# Substitutions in a minibinder against a carboxylesterase

The target is a carboxylesterase from Gammaproteobacteria.

Target sequence: MQQIESIEINTDTNPIGSIIWLHGLGADGHDFEQIVPELNLPKDIPLRFVFPHAPIQPVTVNNGMAMRSWYDILSFDREGRADRESFLKSCDFLCCLIDKEIKRGIKEDKIVIAGFSQGGAVAIHTALQSSYNIAGLMALSTYVALSDISDTAICRKNLPIFMAHGTFDPVLEIDWGRESANKIIESGYSVDWHEYSMGHTISSKEITDISKWLSHIYL

Starting binder: LLKGGFFISASALKETFLFFQSKLKKKLRKNKGGDKKVQDKLLKKIYDLFMEALKLFKEYRKERRKER

Predicted starting complex, target first:
């Protein structure tokens, strides 16, 4: 299995949990690095943030030009958008990152997986399709990318799920996010769903809500 | 980095740009008098300018991080 390099930030010594946070298309592990101080997490919740770099690969909607991407994007339309093979390969990479945090001494149920946009889609699929008893799923400005997720979901119904979306997101329309949240709820999960008046981005209010959600998970 | 109450990420900017560039390409192709090679050169120049601007923005964010 190919090793994934990551940017790591510990908010203090001896982290009690880990957040594995996947960036969106064309960025790298530095993309969300600066969000960590903005979360203003309590000092009694020391966390390791792990921001892996996506592999560099040709991207179809980018005229085949290479960029960091979790999966190839075949179309700007929702149907047939994600390339299944590269998508599932990235889900396997995320599982390897979870295993690494466990081997480093973080309990499985203290690991949150998170992602923005493309990275969020991978995080959703991994959380619902793996046997891990993780602490939570944080899916930001994203959607359920593979249509068969409910057919294969390995359900742990008490999984905390935070989902957020911009109401006028032009890249991933909010209806994709809402339909995705409804599909996850119909599979038996509870979703903490948030809408913000914004485009394809993350708001200050959203960062505050993420901080509250993380604090609740780790107490 | 928060700007106007938003965290501005490179992936958000790049994804938004690629989406709108796709819209621009479709609009140029509907112009039946247009030369596809000229259009592609224009699209490439716009893409390159955006990538250079994104690089400068990332350098600005890195410098702001050092100040903290």
């Amino acid at each position: 299995m190919q090793q994934i390099e990551s940017i790591e930030i510990n908010t203090d010594t001896n982290p009690i949990g880990s957040i594995i946070w996947l960036h969106g298309l064309g960025a790298d592990g530095h993309d969300f690095e600066q969000i960590v101080p903005e979360l203003n997490l309590p000092k009694d919740i020391p966390l390791r943030f792990v921001f892996p770099h996506a592999p560099i690969q040709p991207v179809t909607v980018n005229n085949g030009m290479a960029m960091r991407s979790w999966y190839d994007i075949l179309s700007f339309d929702r149907e047939g958008r994600a390339d299944r093979e590269s998508f599932l390969k990235s889900c396997d990479f995320l599982c390897c990152l979870i295993d690494k945090e466990i081997k480093r001494g973080i309990k499985e149920d203290k690991i949150v997986i998170a992602g923005f946009s493309q990275g969020g889609a991978v995080a959703i699929h991994t959380a619902l399709q793996s046997s891990y008893n993780i602490a939570g799923l944080m899916a930001l400005s994203t959607y359920v990318a593979l249509s068969d997720i409910s057919d294969t979901a390995i359900c742990r119904k008490n999984l905390p799920i935070f989902m957020a979306h911009g109401t006028f997101d032009p890249v991933l329309e909010i209806d994709w996010g809402r339909e995705s949240a409804n599909k996850i709820i119909e599979s038996g999960y509870s979703v903490d769903w948030h809408e913000y008046s914004m485009g394809h981005t993350i708001s200050s209010k959203e960062i505050t809500d993420i901080s509250k959600w993380l604090s609740h998970i780790y107490l | 980095l928060l700007k106007g109450g938003f965290f501005i990420s490179a992936s958000a900017l790049k994804e938004t740009f690629l989406f709108f560039q796709s819209k621009l390409k479709k609009k140029l192709r509907k112009n039946k008098g247009g030369d596809k090679k000229v259009q592609d050169k224009l699209l490439k120049k716009i893409y390159d300018l955006f990538m250079e601007a994104l690089k400068l923005f990332k350098e600005y964010r890195k410098e702001r991080r050092k100040e903290r």

All structures and effects on binding here are computed, reflecting how a structure prediction model scores the interface rather than any measurement.

## Round 1: serine 11 to arginine, arginine 61 to histidine

Ser11, in the binder's first helix, hydrogen-bonds to the target's Gly24 and Asp31. Arg61, in its second helix, bonds to target Asp31 and Gln34.

The pair gives a far poorer predicted binder, with no reliable placement. Arginine may overcrowd serine's niche, though either substitution could be responsible.

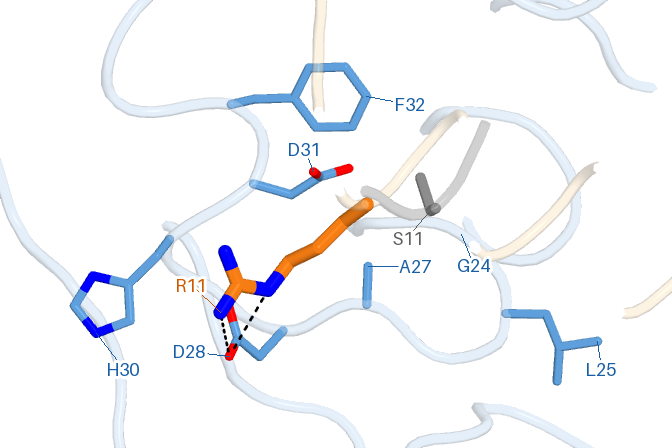
Serine 11 to arginine near target Gly24 and Asp31, with the old side chain gray, the new one orange and target residues blue. The close-ups each come from a single predicted structure, whose polar contacts are dashed; a bond that most other predictions lack is treated as absent in the text.

## Round 2: alanine 12 to leucine, arginine 61 to asparagine

Binder Ala12, in the first helix, rests against target Phe116 and His200, while Arg61 reaches Asp31 and Gln34.

Predicted affinity falls sharply, and the model cannot settle on a complex. Leucine plausibly needs more room than alanine's site offers, but its effect is not isolated.

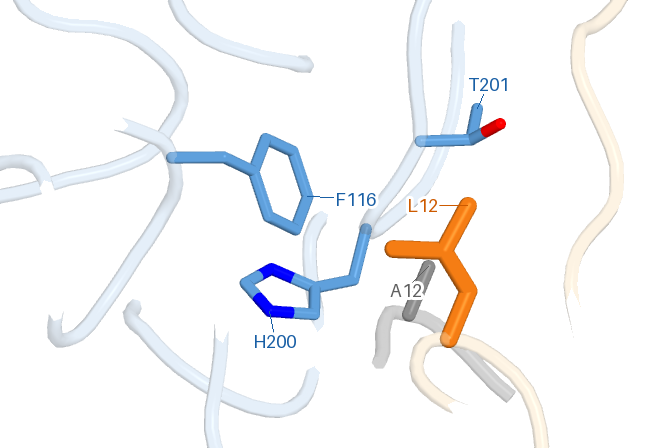
Alanine 12 to leucine beside target Phe116, His200 and Thr201.

## Round 3: serine 11 to isoleucine, arginine 61 to phenylalanine

Both original binder residues hydrogen-bond to target Asp31, and Ser11 also holds Gly24.

The modelled interaction gets weaker. Ile11 touches target Phe32 and Ile35, Phe61 finds no lasting partner, and the binder shifts, breaking its Gly5 bonds to target Ser204. Hydrophobic contact apparently fails to replace the polar anchoring.

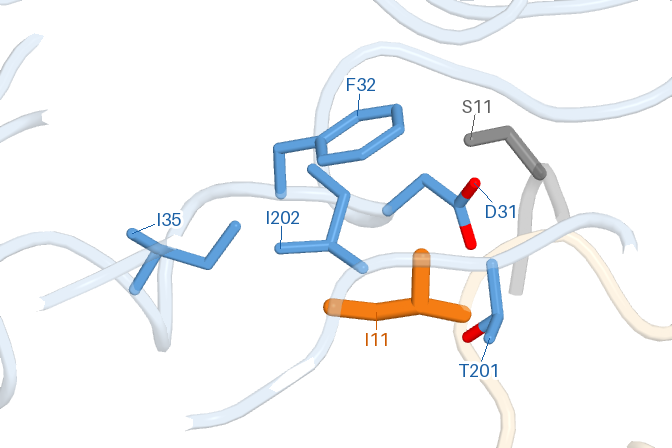
Serine 11 to isoleucine near target Asp31, Phe32 and Ile35, with the old binder overlaid on the new pose.

## Round 4: phenylalanine 7 to methionine, phenylalanine 20 to tyrosine

Phe7, on the binder's second strand, lies against target Phe32, Gln34, Ile35 and Ile202, with backbone bonds to Thr201 and Ile202. Binder Phe20, in the first helix, touches target Pro170.

Predicted affinity barely moves, and neither substitution is kept. Both replacements preserve those contacts, suggesting that a flexible hydrophobe can stand in for the ring at 7.

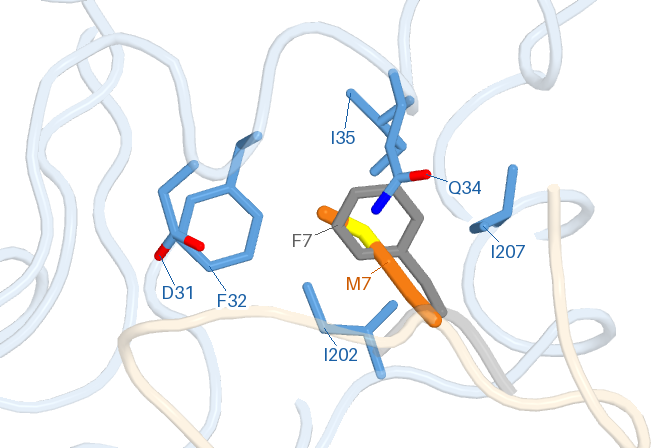
Phenylalanine 7 to methionine among target Phe32, Gln34, Ile35 and Ile202.

## Round 5: phenylalanine 6 to threonine, glutamate 15 to tryptophan

Binder Phe6 covers target Met198, Thr201 and Ser203 from the second strand. Glu15, in the first helix, hydrogen-bonds to target Ser117, His200 and the Leu25 backbone.

This is a large predicted loss, leaving no trustworthy pose. Threonine offers less surface and tryptophan cannot accept glutamate's hydrogen bonds, so both may contribute.

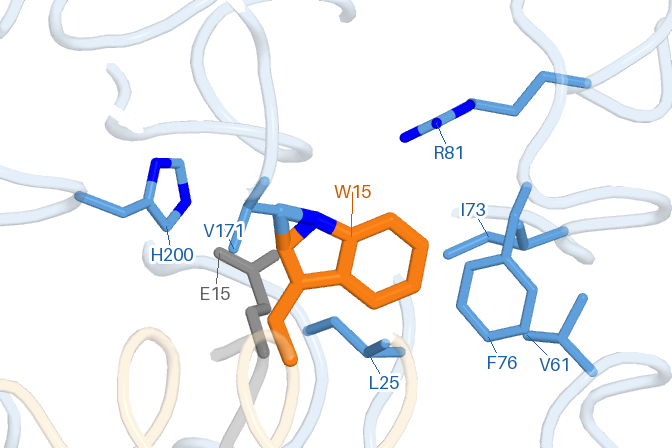
Glutamate 15 to tryptophan near target Leu25, Phe76 and His200.

## Round 6: serine 11 to glutamine, tyrosine 47 to phenylalanine

Binder Ser11 bridges target Gly24 and Asp31. Tyr47, in the second helix, bonds to target Asn62 and leans on Met65.

The variant is far inferior by the score, and its placement is uncertain. Glutamine may be too long despite being polar, while phenylalanine lacks tyrosine's hydroxyl.

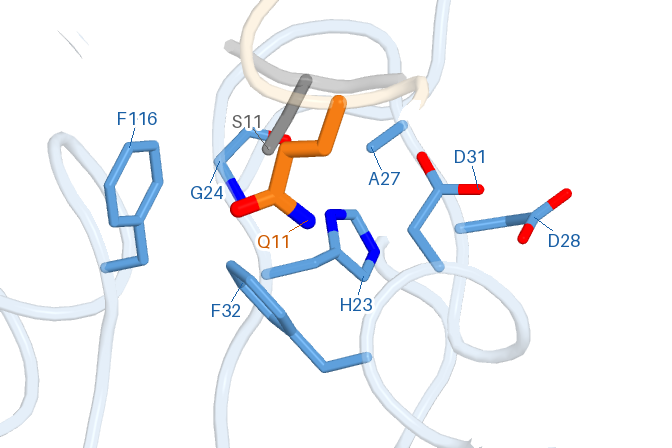
Serine 11 to glutamine near target Gly24, Asp31 and Phe32.

## Round 7: phenylalanine 19 to asparagine, arginine 61 to threonine

Phe19, in the binder's first helix, contacts target Phe76, Pro170 and Val171. Arg61 bonds to target Asp31 and Gln34.

The modelled interaction is about as strong as before, and the starting design stays. Asn19 bonds to Pro170's backbone and touches Val171, while Thr61 disengages. Arg61 therefore looks dispensable, pointing suspicion at positions 11 and 12 in the earlier losses.

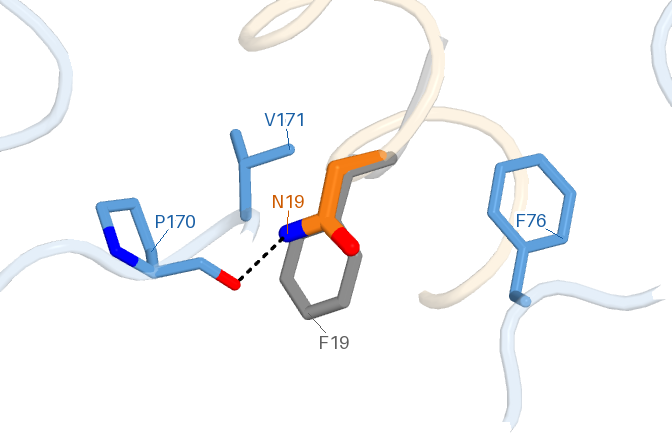
Phenylalanine 19 to asparagine beside target Phe76, Pro170 and Val171.

## Round 8: lysine 14 to methionine, tyrosine 47 to arginine

Lys14, in the binder's first helix, bonds to the backbone of target Gly26 and touches Met67. Tyr47 engages target Asn62 and Met65.

Predicted affinity rises substantially, making this the working design. Met14 nestles against Leu25 and Met67, while Arg47 bonds to Asn63 and keeps the Met65 contact. Methionine probably suits its greasy neighbours better than a charged lysine, although the two substitutions share the credit for now.

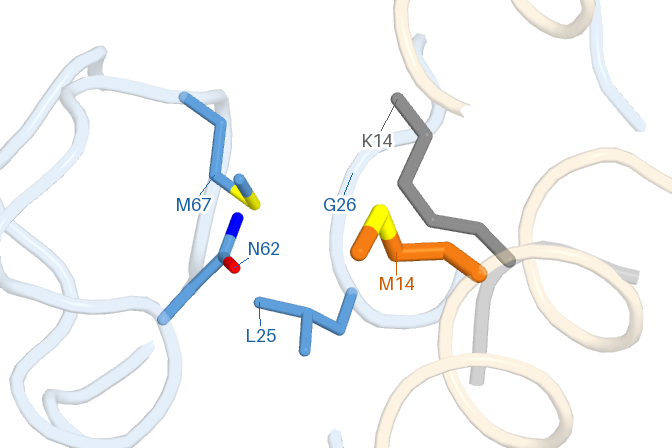
Lysine 14 to methionine near target Leu25, Gly26 and Met67.

## Round 9: glutamate 15 to tyrosine, phenylalanine 19 to tyrosine

In the working design, Glu15 bonds to target Leu25, Ser117 and His200, and Phe19 touches Pro170 and Val171.

The result is a poorer predicted binder. Tyr15 reaches target Ile73, Phe76, Val171 and Leu172 and bonds to Arg81, but forfeits glutamate's hydrogen bonds. Tyr19 keeps its predecessor's contacts and adds Phe76, so the lost polar network is the likelier cause.

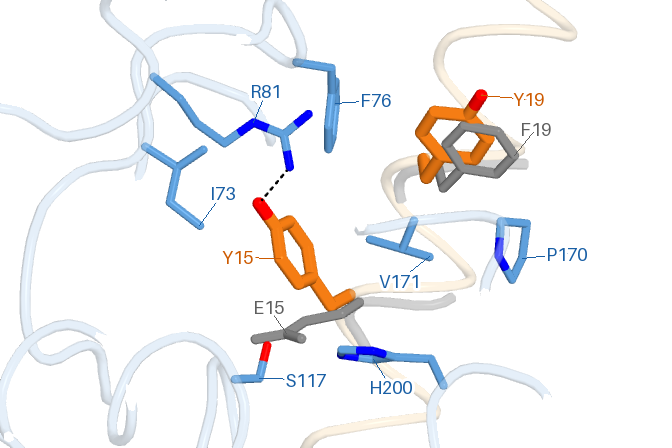
Glutamate 15 and phenylalanine 19 to tyrosine, near target Arg81, Ser117, Pro170 and His200.

## Round 10: phenylalanine 7 to histidine, serine 11 to glutamine

Binder Phe7 sits against target Phe32, Gln34 and Ile35. Ser11 bonds to target Gly24 and Asp31, flanked by Phe32 and Phe116.

A steep predicted loss follows, without a dependable docking position. Gln11 is common to this round and round 6, though histidine may also be too polar for Phe7's site.

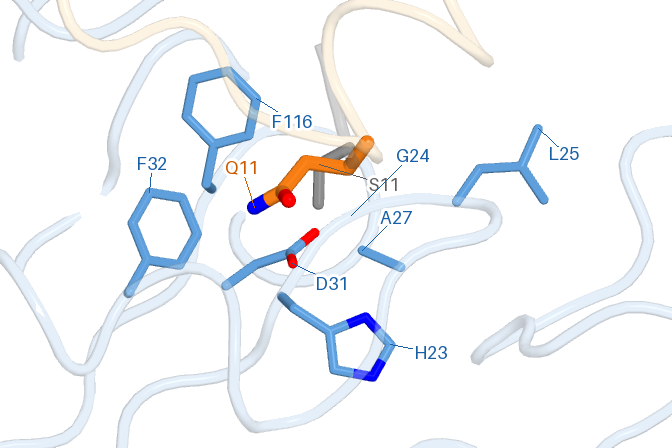
Serine 11 to glutamine among target Gly24, Asp31, Phe32 and Phe116.

## Round 11: alanine 10 to glycine, leucine 18 to phenylalanine

In the binder's first helix, Ala10 touches target Ala27 and bonds through its backbone to Asp31. Leu18 meets target Asn62 and Phe76.

The modelled interaction gets much weaker. Gly10 loses Ala27, and Phe18 reaches target Met67 while binder Met14 loses it. Glycine may loosen the helix, or the ring may crowd out methionine.

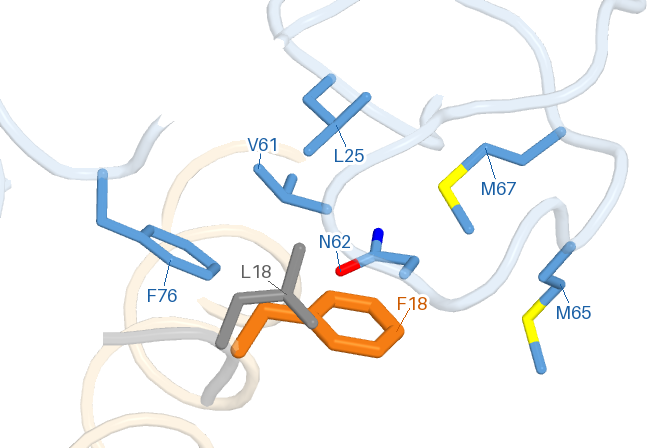
Leucine 18 to phenylalanine near target Asn62, Met67 and Phe76.

## Round 12: phenylalanine 7 to methionine, arginine 47 to aspartate

Binder Phe7 contacts target Phe32, Gln34 and Ile35, while Arg47 engages target Asn63 and Met65.

Predicted affinity drops a long way. Met7 retains its backbone bonds and hydrophobic neighbours, and Asp47 bonds to Asn63 but no longer reaches Met65. Since round 4 tolerates Met7, the short, negative aspartate is the stronger suspect.

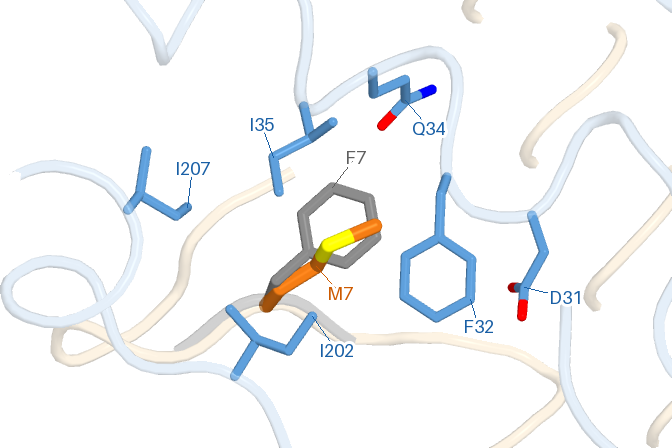
Phenylalanine 7 to methionine beside target Phe32, Ile35 and Ile202.

## Round 13: phenylalanine 7 to tyrosine, serine 11 to aspartate

Binder Phe7 and Ser11 both touch target Phe32, with Ser11 bonded to Gly24 and Asp31.

By the score, this pair is much inferior. Tyr7 adds a bond to Asp31's backbone. Asp11 trades serine's bonds for ones to target Leu25 and His200, and binder Glu15 loses its Leu25 bond. Another acid near Asp31 and Glu15 may disturb the network.

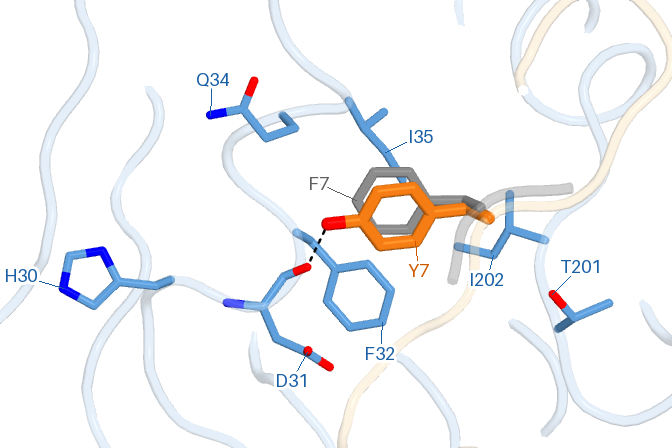
Phenylalanine 7 to tyrosine near target Asp31, Phe32 and Ile35.

## Round 14: leucine 2 to valine, arginine 61 to tryptophan

Leu2, on the binder's first strand, touches target Glu38. Arg61 now forms a salt bridge with target Asp31.

The modelled interaction weakens. Neither replacement keeps a consistent contact. Since threonine at 61 also disengages without evident cost, valine's shorter reach or tryptophan's bulk may matter more than the salt bridge.

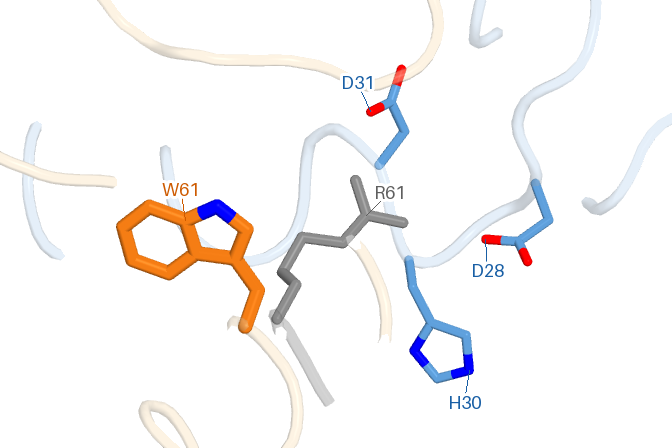
Arginine 61 to tryptophan near target Asp28, His30 and Asp31.

## Round 15: phenylalanine 19 to serine, arginine 61 to glutamine

Binder Phe19 rests on target Pro170 and Val171, and Arg61 pairs with target Asp31.

There is no clear predicted gain or loss, so the working design stands. Ser19 bonds to Pro170's backbone and Gln61 to Asp31. As in round 7, a hydrogen bond seems able to replace the ring at 19.

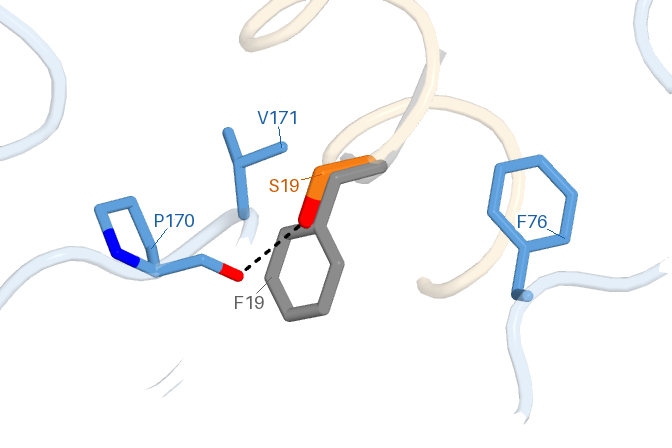
Phenylalanine 19 to serine beside target Pro170 and Val171.

## Round 16: alanine 12 to phenylalanine, arginine 65 to methionine

Binder Ala12 abuts target Phe116 and His200. Arg65, late in the second helix, touches target His30 and forms a salt bridge with Glu33.

Predicted affinity falls. Phe12 contacts His200 and Thr201 but loses Phe116, while Met65 touches Glu33 and Gln34 without charge pairing. Either the added bulk or the missing salt bridge could account for it.

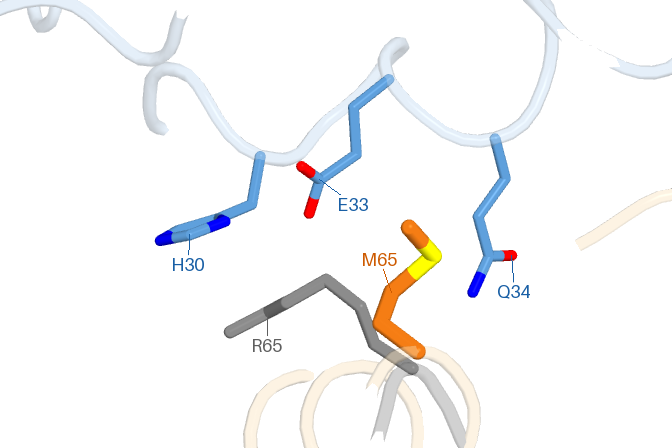
Arginine 65 to methionine near target His30, Glu33 and Gln34.

## Round 17: aspartate 35 to serine, arginine 47 to tyrosine

Asp35, in a binder loop, has no persistent target contact. Arg47 engages target Asn63 and Met65.

This is a better predicted binder and becomes the working design. The restored Tyr47 bonds to Asn62 and lies against Met65, possibly a better fit than arginine. Ser35 stays off the interface, so contacts cannot explain any contribution from it. The reversal suggests that Met14 drives the gain in round 8.

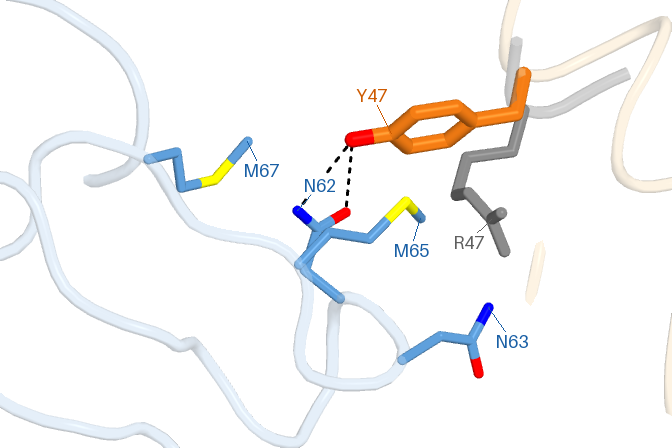
Arginine 47 to tyrosine near target Asn62, Asn63 and Met65.

## Round 18: leucine 1 to valine, threonine 16 to isoleucine

Leu1, on the binder's first strand, only grazes target Gln34. Thr16, in its first helix, brushes target Val171 and His200.

The variant is level by the score and is not adopted. Val1 remains marginal, and Ile16 fits more closely against Val171 and His200 without evident benefit.

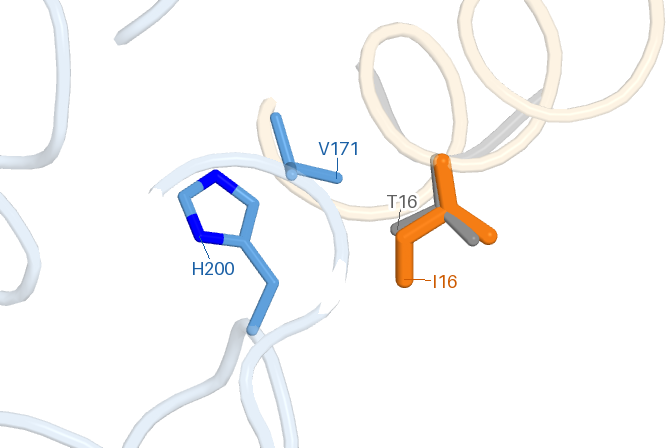
Threonine 16 to isoleucine beside target Val171 and His200.

## The final design and what the target wants

The best design comes from round 17 and carries lysine 14 to methionine and aspartate 35 to serine. It is a far better predicted binder than the start, with a confidently modelled interface.

Final sequence: LLKGGFFISASALMETFLFFQSKLKKKLRKNKGGSKKVQDKLLKKIYDLFMEALKLFKEYRKERRKER

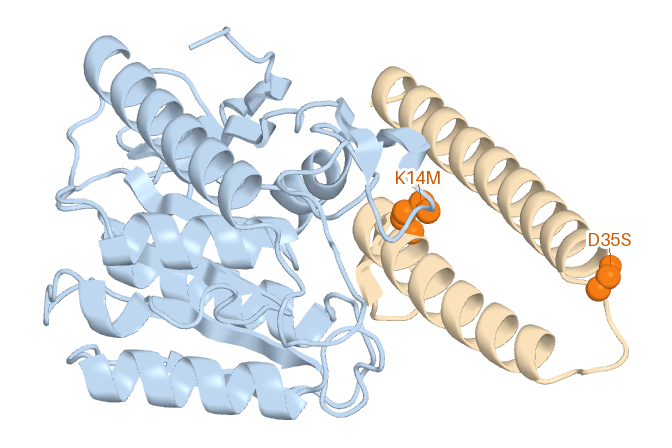
The final complex, with the target pale blue, the binder pale orange and side chains that differ from the start as orange spheres.

Because substitutions come in pairs, individual preferences remain inferences. The predictions favor a binder strand whose backbone bonds to target Ile202 and Ser204, with Phe6 retained and phenylalanine or methionine at 7 against target Phe32 and Ile35.

In the binder's first helix, they favor Ala10, a small hydroxyl at 11 for target Gly24 and Asp31, and a small residue at 12. Methionine at 14 suits target Leu25 and Met67, glutamate at 15 suits Ser117 and His200, and leucine at 18 meets Phe76. In the second helix, they favor tyrosine at 47 for target Asn62 and Met65, and arginine at 65 for Glu33. Binder positions 19 and 61 accept some smaller polar residues.

The changes to avoid are replacing Ser11, enlarging Ala12, putting an aromatic at 15 or 61, and placing aspartate at 47, all of which appear only in poorer predicted binders.